Designing a minibinder against the relaxosome protein MobC

The surface that this binder covered on MobC, a plasmid mobilization protein from Bacillota, was long and mostly helical. Leucines, isoleucines and aromatic rings lined it, with polar and charged side chains among them. An extended stretch of backbone lay at one end and a charged loop at the other. The binder was a 67-residue minibinder made of two helices joined by a short turn.

Target sequence: MRYKKKESELNHPHFVAVRLSDMELHLLDQSASALGISRSEYLRKMLAEKEIQNRIEIVTDMESLRKLVSEYGKIGSNLNQIARYFNSGGERSLAIESEIHQCIADLFQLRKQVLQLAGETNGSS

Starting binder sequence: MDEKEELARLVNRVSKRFRKHQKSFITFLKSGDSDDLSEWLEEFDEIFEELFEILELYREIYDEEDD

The predicted pose of the binder on its target:
Amino acid sequence: MRYKKKESELNHPHFVAVRLSDMELHLLDQSASALGISRSEYLRKMLAEKEIQNRIEIVTDMESLRKLVSEYGKIGSNLNQIARYFNSGGERSLAIESEIHQCIADLFQLRKQVLQLAGETNGSS
Amino acid sequence: MDEKEELARLVNRVSKRFRKHQKSFITFLKSGDSDDLSEWLEEFDEIFEELFEILELYREIYDEEDD
């Protein structure tokens, strides 16, 4: 408990405008009136007291999902093959080394595709 | 410990982690929750790290023959 912030340190310097339907405005007014506070104060309380769930809308077509699931299955199968090779006392093999490199590349591409599905690879860096 | 046995152990561990990671992917697809995506990414990055450890050990075992 290092320090407390004073309530007066909460400053409202930003303005946001939003359009509401008649029903939405009615509900807002009823809710604010029931608490004896302004519309603005009600909205600030809702923001401060509720976590807005971050729900990612996965907008996809079925072909893209099938490809992702297929790629996941292929990578898993390749890892199992590599594991079986070394578990059976596998010797040095350029083919197995190439398979390990391919797994890394495929995983990198799978990661990018899932983030694109989620809208997180927008190129900001 | 035998370095070839350690290599096999690391690959087995990555394979097991990847199967768990597939479950995490399905969980994210069903939920759409950003927390599930974040967990998926953390597990994914761990798998990357383990694969690079495997490559390093593979090179230590087999590229030593250049000397």

All structures and binding effects described here were computed, and none was measured in an experiment.

At the start, the binder's first helix ran from target F86 and N87 past L79 to Y72 and L68. Its turn met the target backbone from N54 to I56. Its second helix returned along target R111, L107, I104 and I100, ending beside the loop carrying E91 and R92. Each mutant was made from the current lead, the best design up to that point, and compared with it.

The first mutant, K30G, removed a lysine near the end of the first helix that had no lasting contact with MobC. The prediction was no gain and no loss, so the starting design remained the lead. The glycine made no contact either. Far away, binder R59 gained a salt bridge to target E97 and a hydrogen bond to H101, without evident benefit.

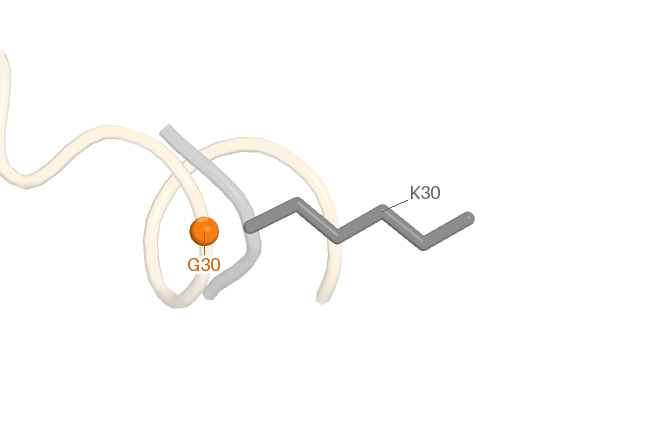
K30G is shown with the old side chain gray and the new residue orange; target residues, blue in the close-ups, are too distant to appear here. In every panel, a dashed line is a polar contact in that particular model; only those that persist from model to model count as bonds in the text.

Y62F took the hydroxyl off a tyrosine at the end of the second helix, where it rested against target E91 and R92. With this change the binder was predicted to hold the target more tightly, and it became the current lead. The phenylalanine kept the same partners, suggesting that the ring was sufficient to cover the nonpolar parts of these charged residues. Binder S15 lost its hydrogen bond to target N80, and binder R59 again paired with target E97. Since that pairing had brought no gain in K30G, the contacts did not clearly explain the improvement.

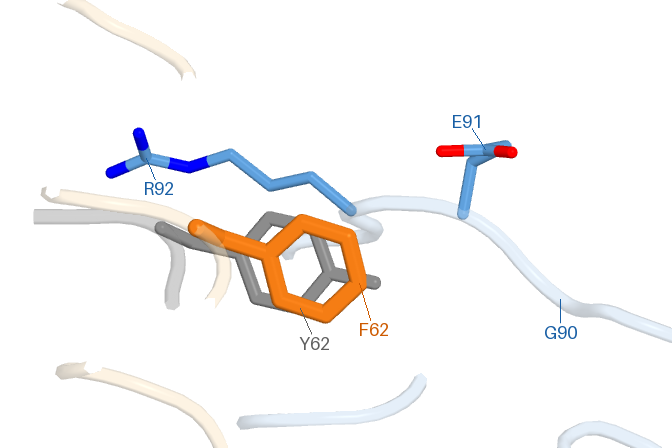
Y62F is shown beside target G90, E91 and R92.

F18H+H21N altered the middle of the first helix. Binder F18 had touched target Y72, I75, G76, L79 and L107, while H21 had both leaned on and hydrogen-bonded to target Y72. Against the current lead, computed binding was better, and both changes were carried forward. H18 stayed against target Y72, I75 and L79 and added hydrogen bonds to the backbone of Y72 and G76. N21 kept a hydrogen bond to target Y72 without lying against it. Histidine may have suited this spot by offering a flat ring with polar atoms, but this mutant could not divide the credit between the changes.

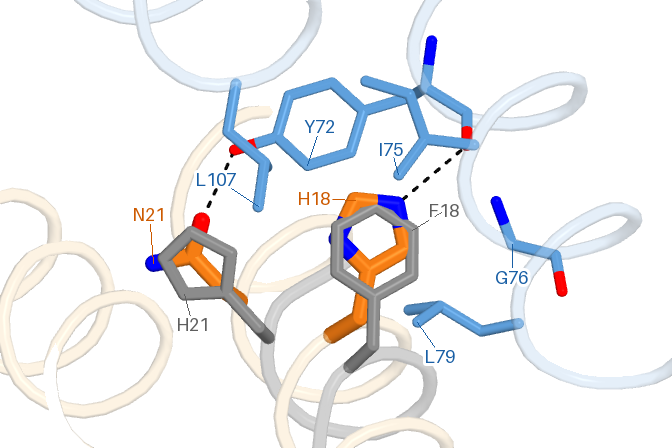
F18H+H21N is shown with target Y72, I75, G76, L79 and L107.

G32Y put a tyrosine in the turn, where the glycine had made a backbone hydrogen bond with target I56. Its predicted effect was to reduce binding, and it was dropped. The tyrosine only grazed target L65 and L117, and the bond to I56 disappeared. Binder S34 also lost its hydrogen bonds to target N54, and binder F28 left target I58. Glycine adopts backbone angles that other residues tolerate poorly, so it probably allowed the turn to line up with the target's backbone.

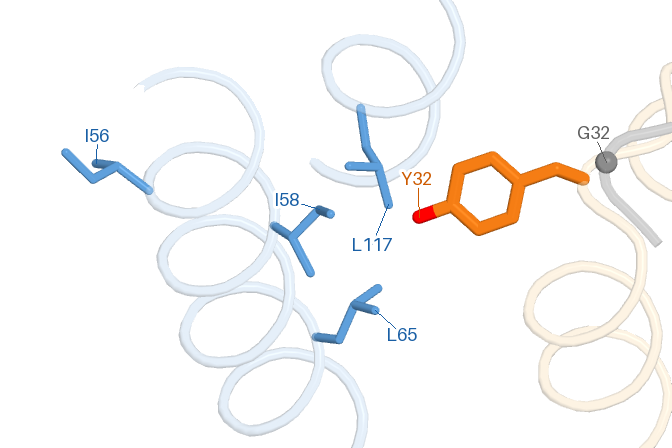
G32Y is shown with target I56, I58, L65 and L117.

L51A shortened a leucine in the second helix that had touched target I104. The modelled complex bound more tightly than the current lead, so the lead now carried Y62F+F18H+H21N+L51A. The alanine made only faint contact with target I104 and L107. Elsewhere, binder L37, I54 and Y58 gained contacts with target A118, I100 and I96, respectively, while binder H18 lost its bond to target G76. A smaller side chain may have let the rest of the helix settle closer.

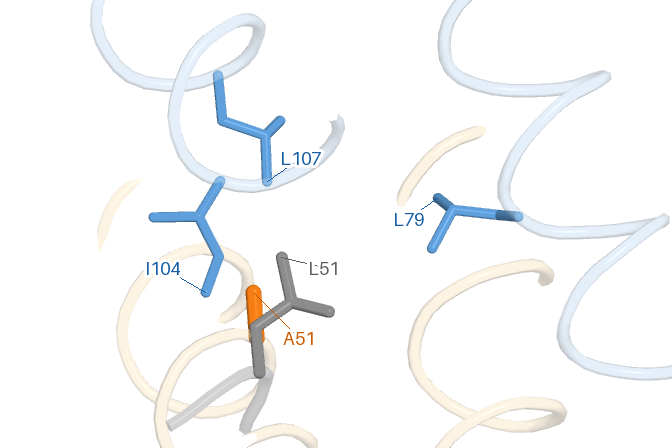
L51A is shown with target L79, I104 and L107.

A8G removed a methyl group that had rested on target F86, early in the first helix. The variant brought neither gain nor loss in predicted binding and was not kept. Glycine just brushed target F86 and N87, so the methyl contact apparently contributed little.

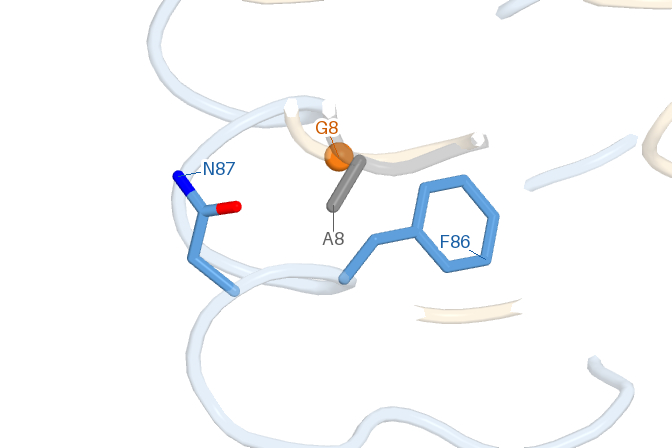
A8G is shown beside target F86 and N87.

E56K reversed the charge at a position on the second helix with no persistent target contact. This binder was expected to bind much like the current lead, which stayed in place. The lysine found no partner either, and presumably lay too far from the target for its charge to matter.

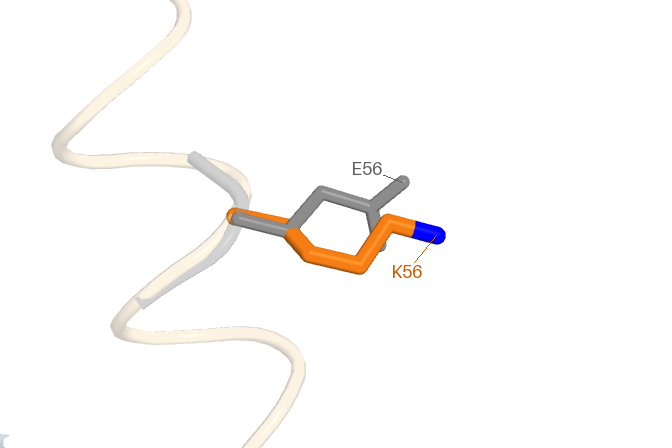
E56K is shown with no target residue near enough to be drawn.

V11T placed a hydroxyl on the first helix, where valine had touched target I82 and A83. Compared with the current lead, it was computed to be equivalent and was set aside. Threonine contacted target A83 and F86, while binder S15 exchanged its hydrogen bond to target N80, which was present again in this lead, for contact with L79. The similar branched shapes of valine and threonine probably made the swap tolerable.

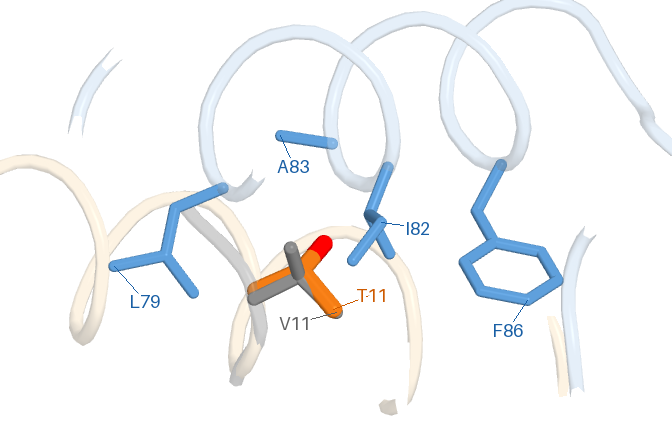
V11T is shown with target L79, I82, A83 and F86.

V11T+T27K combined the same change beside target I82 and A83 with one at binder T27, a residue of the first helix that lacked a regular target partner. The pair did essentially nothing to predicted binding, and the lead stood. This time T11 touched target I82, A83 and F86, and binder S15 made the same exchange. K27 stayed clear of the target, consistent with a position outside the interface.

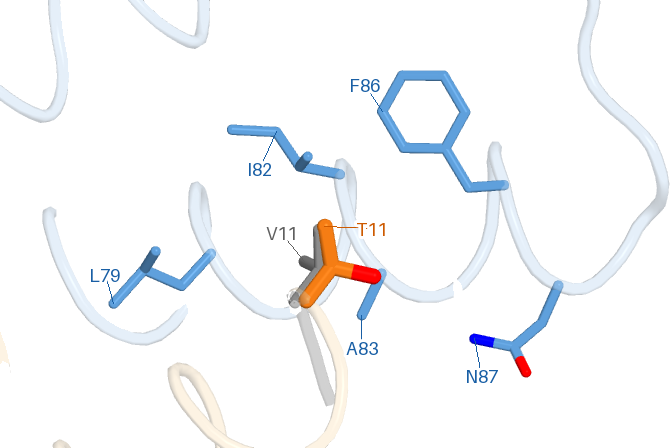
V11T, from V11T+T27K, is shown with target L79, I82, A83, F86 and N87.

Q22I+I54V made a change in each helix. Binder Q22 had lain against target Y72, and binder I54 against target I100. The modelled complex bound about as tightly as the current lead, and neither change was retained. Both new residues kept the old partners, suggesting some latitude in side chain at these positions.

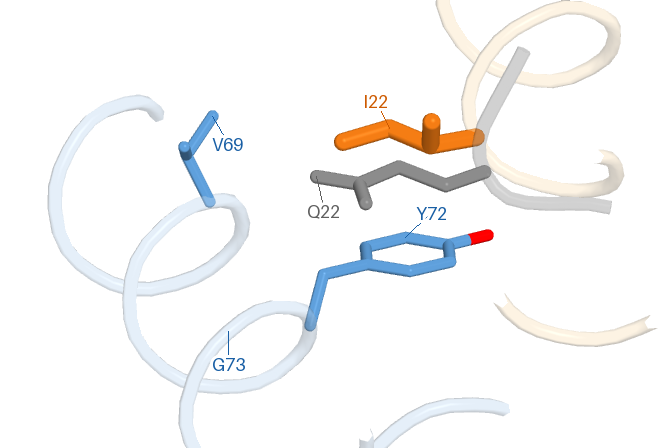
Q22I, from Q22I+I54V, is shown with target V69, Y72 and G73.

Q22V+Y58R again replaced the glutamine beside target Y72, along with a tyrosine late in the second helix. That tyrosine had touched target F86, R92, I96, E97 and I100 and hydrogen-bonded to the backbone of S93. The variant was predicted to bind far worse and was dropped. V22 still touched target Y72, but R58 lost the tyrosine's contacts and brought a positive charge close to target R92. Binder R59 lost its links to target E97 and H101, and binder F62 left target E91. Because isoleucine had been tolerated at position 22, the missing ring and charge repulsion at 58 were the likelier causes, although Y58R was not tested alone.

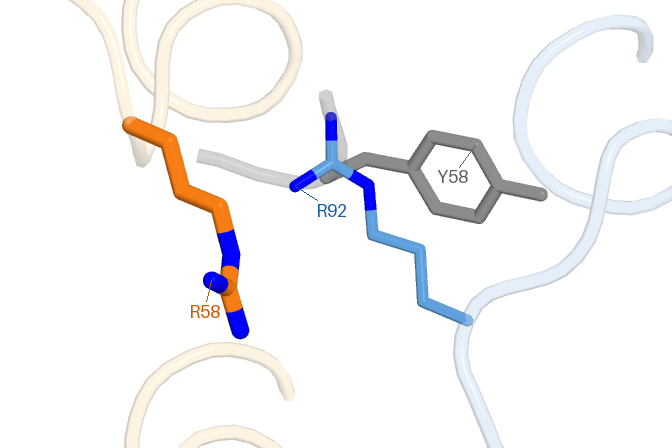
Y58R, from Q22V+Y58R, is shown near target R92, with the old binder laid onto the new pose.

N21H restored the starting histidine where asparagine had been hydrogen-bonding to target Y72. With this change the binder was predicted to hold the target more loosely, so N21 stayed. Histidine kept the hydrogen bond and also pressed against the tyrosine, and binder Q22 and F25 gained contacts with target V69. However, binder H18 shifted from target I75 to G76, and binder F28 and G32 both lost their hold on target I56. The larger residue may have displaced the binder enough to disturb the turn. This reversal supported the value of N21 in the current lead, while leaving the separate contribution of H18 unknown.

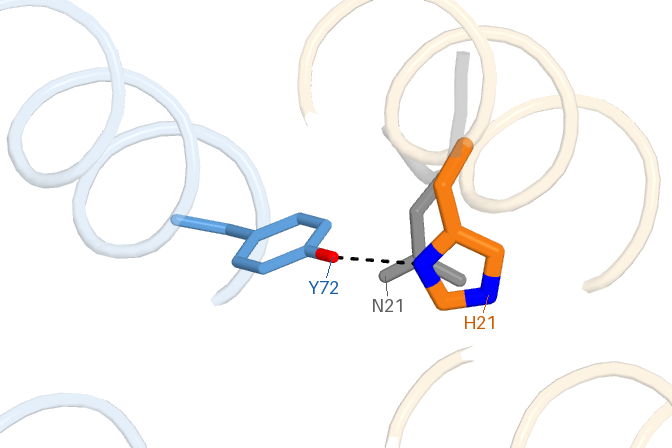
N21H is shown beside target Y72, with the old binder laid onto the new pose.

D33Q removed a negative charge from the turn, where aspartate had only brushed target N54. Relative to the current lead, computed binding was equivalent, and the change was not adopted. Glutamine reached target N54, R55 and I56, but apparently too lightly to matter.

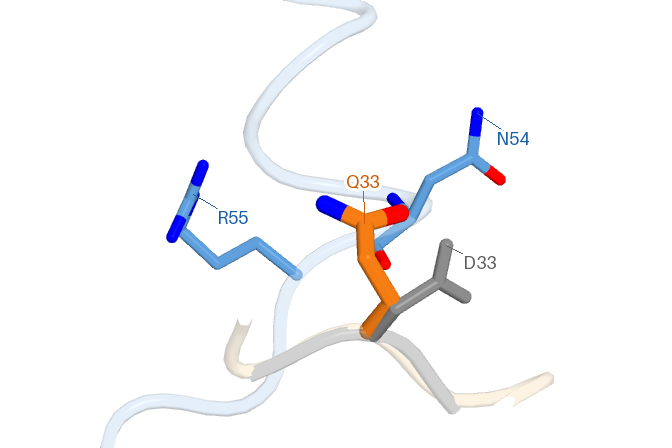
D33Q is shown with target N54 and R55.

D63W replaced an aspartate just beyond the second helix that had formed a salt bridge with target R92 while lying near the like charge of target E97. The predicted effect on binding was essentially nil, leaving the lead unchanged. Tryptophan merely skimmed target E97. Losing an attraction and a repulsion together may have balanced out.

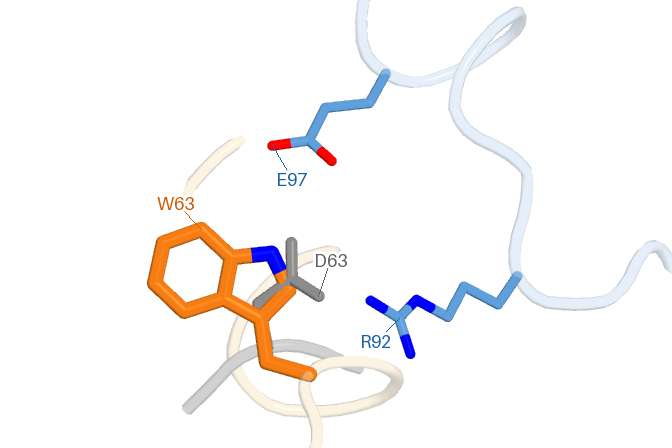
D63W is shown with target R92 and E97.

S34Q lengthened the first residue of the second helix, which had touched target N54 and I56 and shared a backbone hydrogen bond with N54. The modelled complex was about as tight as that of the current lead, so serine stayed. Glutamine preserved the backbone bond and the contact with target I56, although binder Y58 lost touch with target I96. A bond between backbones can survive a change of side chain, which probably explained the tolerance.

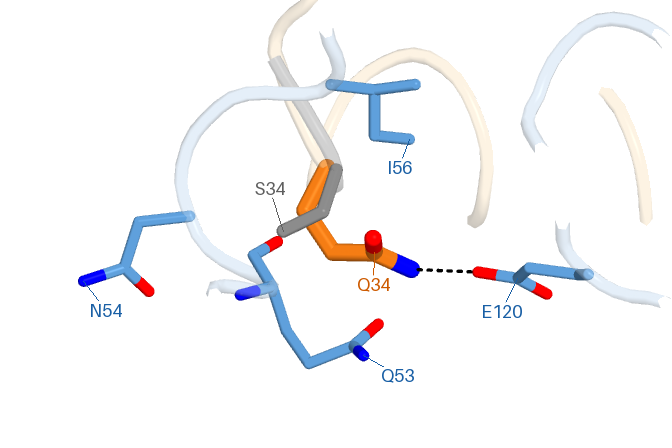
S34Q is shown with target Q53, N54, I56 and E120.

F25R+D63T replaced a phenylalanine of the first helix, seated among target L68, Y72 and V114, and the aspartate paired with target R92. This variant was discarded, with predicted binding far worse than that of the current lead. R25 still touched target L68 and Y72 but no longer V114, and T63 scarcely reached target R92. Binder N12, L29 and F44 also lost their respective contacts with target N87, L65 and L107. As D63W had given up the same salt bridge without penalty, placing a charge in the hydrophobic site around position 25 was the more plausible cause, though no mutant isolated it.

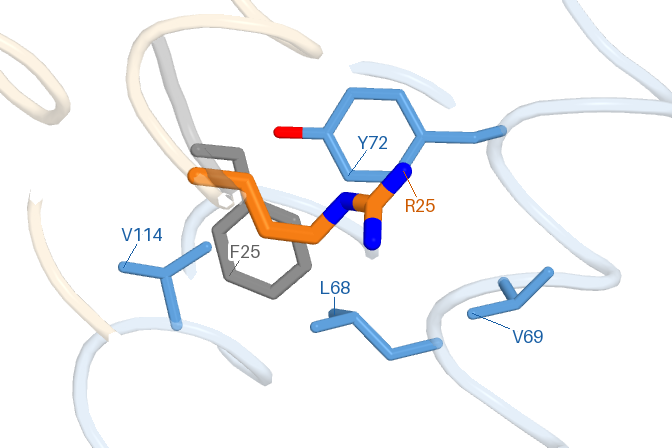
F25R, from F25R+D63T, is shown with target L68, V69, Y72 and V114.

N12T changed an asparagine in the first helix that had hydrogen-bonded to target N87. The resulting binder was expected to bind like the current lead and was not carried forward. Threonine also bonded to target N87, and binder S15 gained contact with target L79. A hydroxyl seemed able to do the amide's job.

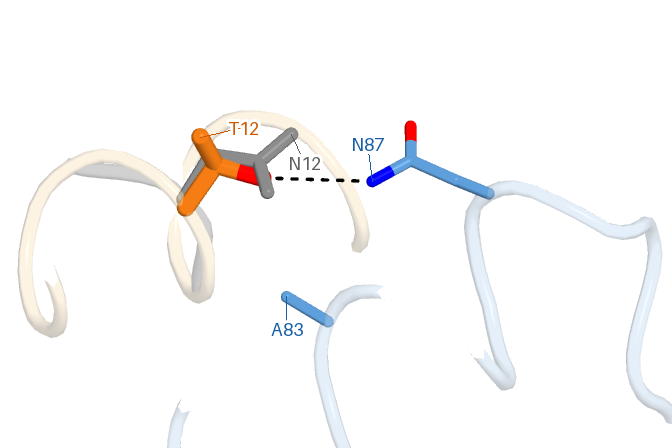
N12T is shown with target A83 and N87.

F48D put a short acidic side chain in the middle of the second helix, where phenylalanine had covered target I104, L107 and F108. Against the current lead, computed binding came out about equal, and the lead was retained. Aspartate made only slight contact with target L107. Binder I47 gained contact with that leucine, while binder Y58 lost target I96. I47 may have compensated in part, but the contacts did not explain why losing so large a ring cost so little.

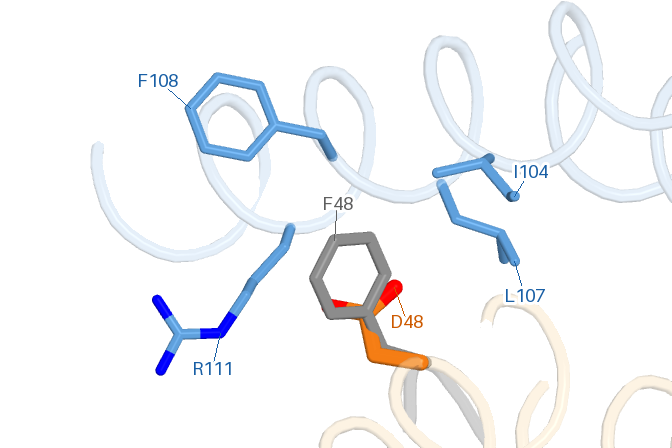
F48D is shown with target I104, L107, F108 and R111.

The best design overall was F18H+H21N+L51A+Y62F. It was predicted to bind far better than the start, and its interface was modelled with confidence.

Final binder sequence: MDEKEELARLVNRVSKRHRKNQKSFITFLKSGDSDDLSEWLEEFDEIFEEAFEILELYREIFDEEDD

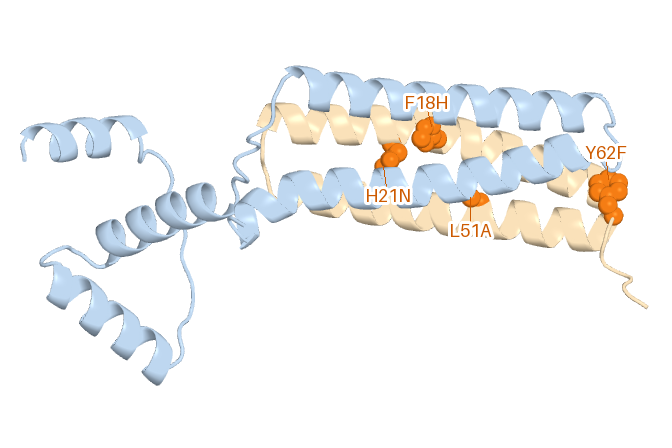
The whole final complex is shown with the target pale blue, the binder pale orange and the side chains of F18H+H21N+L51A+Y62F as orange spheres.

Taken together, the predictions favored a long hydrophobic contact with polar groups at specific points. Binder F25 lay against target L68, Y72 and V114, and binder Y58 among target F86, R92, I96 and I100. Aromatic rings appeared to suit both sites, and both large predicted losses came from double mutants that put arginine at one of them. Around target Y72, the favored binder residues were H18 and the small, hydrogen-bonding N21. Binder W40, F44 and D45 all met target R111, the last through a salt bridge, but were never varied.

The predictions also favored glycine at binder position 32 for backbone pairing with target I56, alanine over leucine at 51 opposite target I104, and phenylalanine over tyrosine at 62 beside the charged loop. They argued against a bulky residue at 32, histidine at 21 and, probably, positive charge at 25 or 58. The other positions tested offered latitude in the models, but no gain.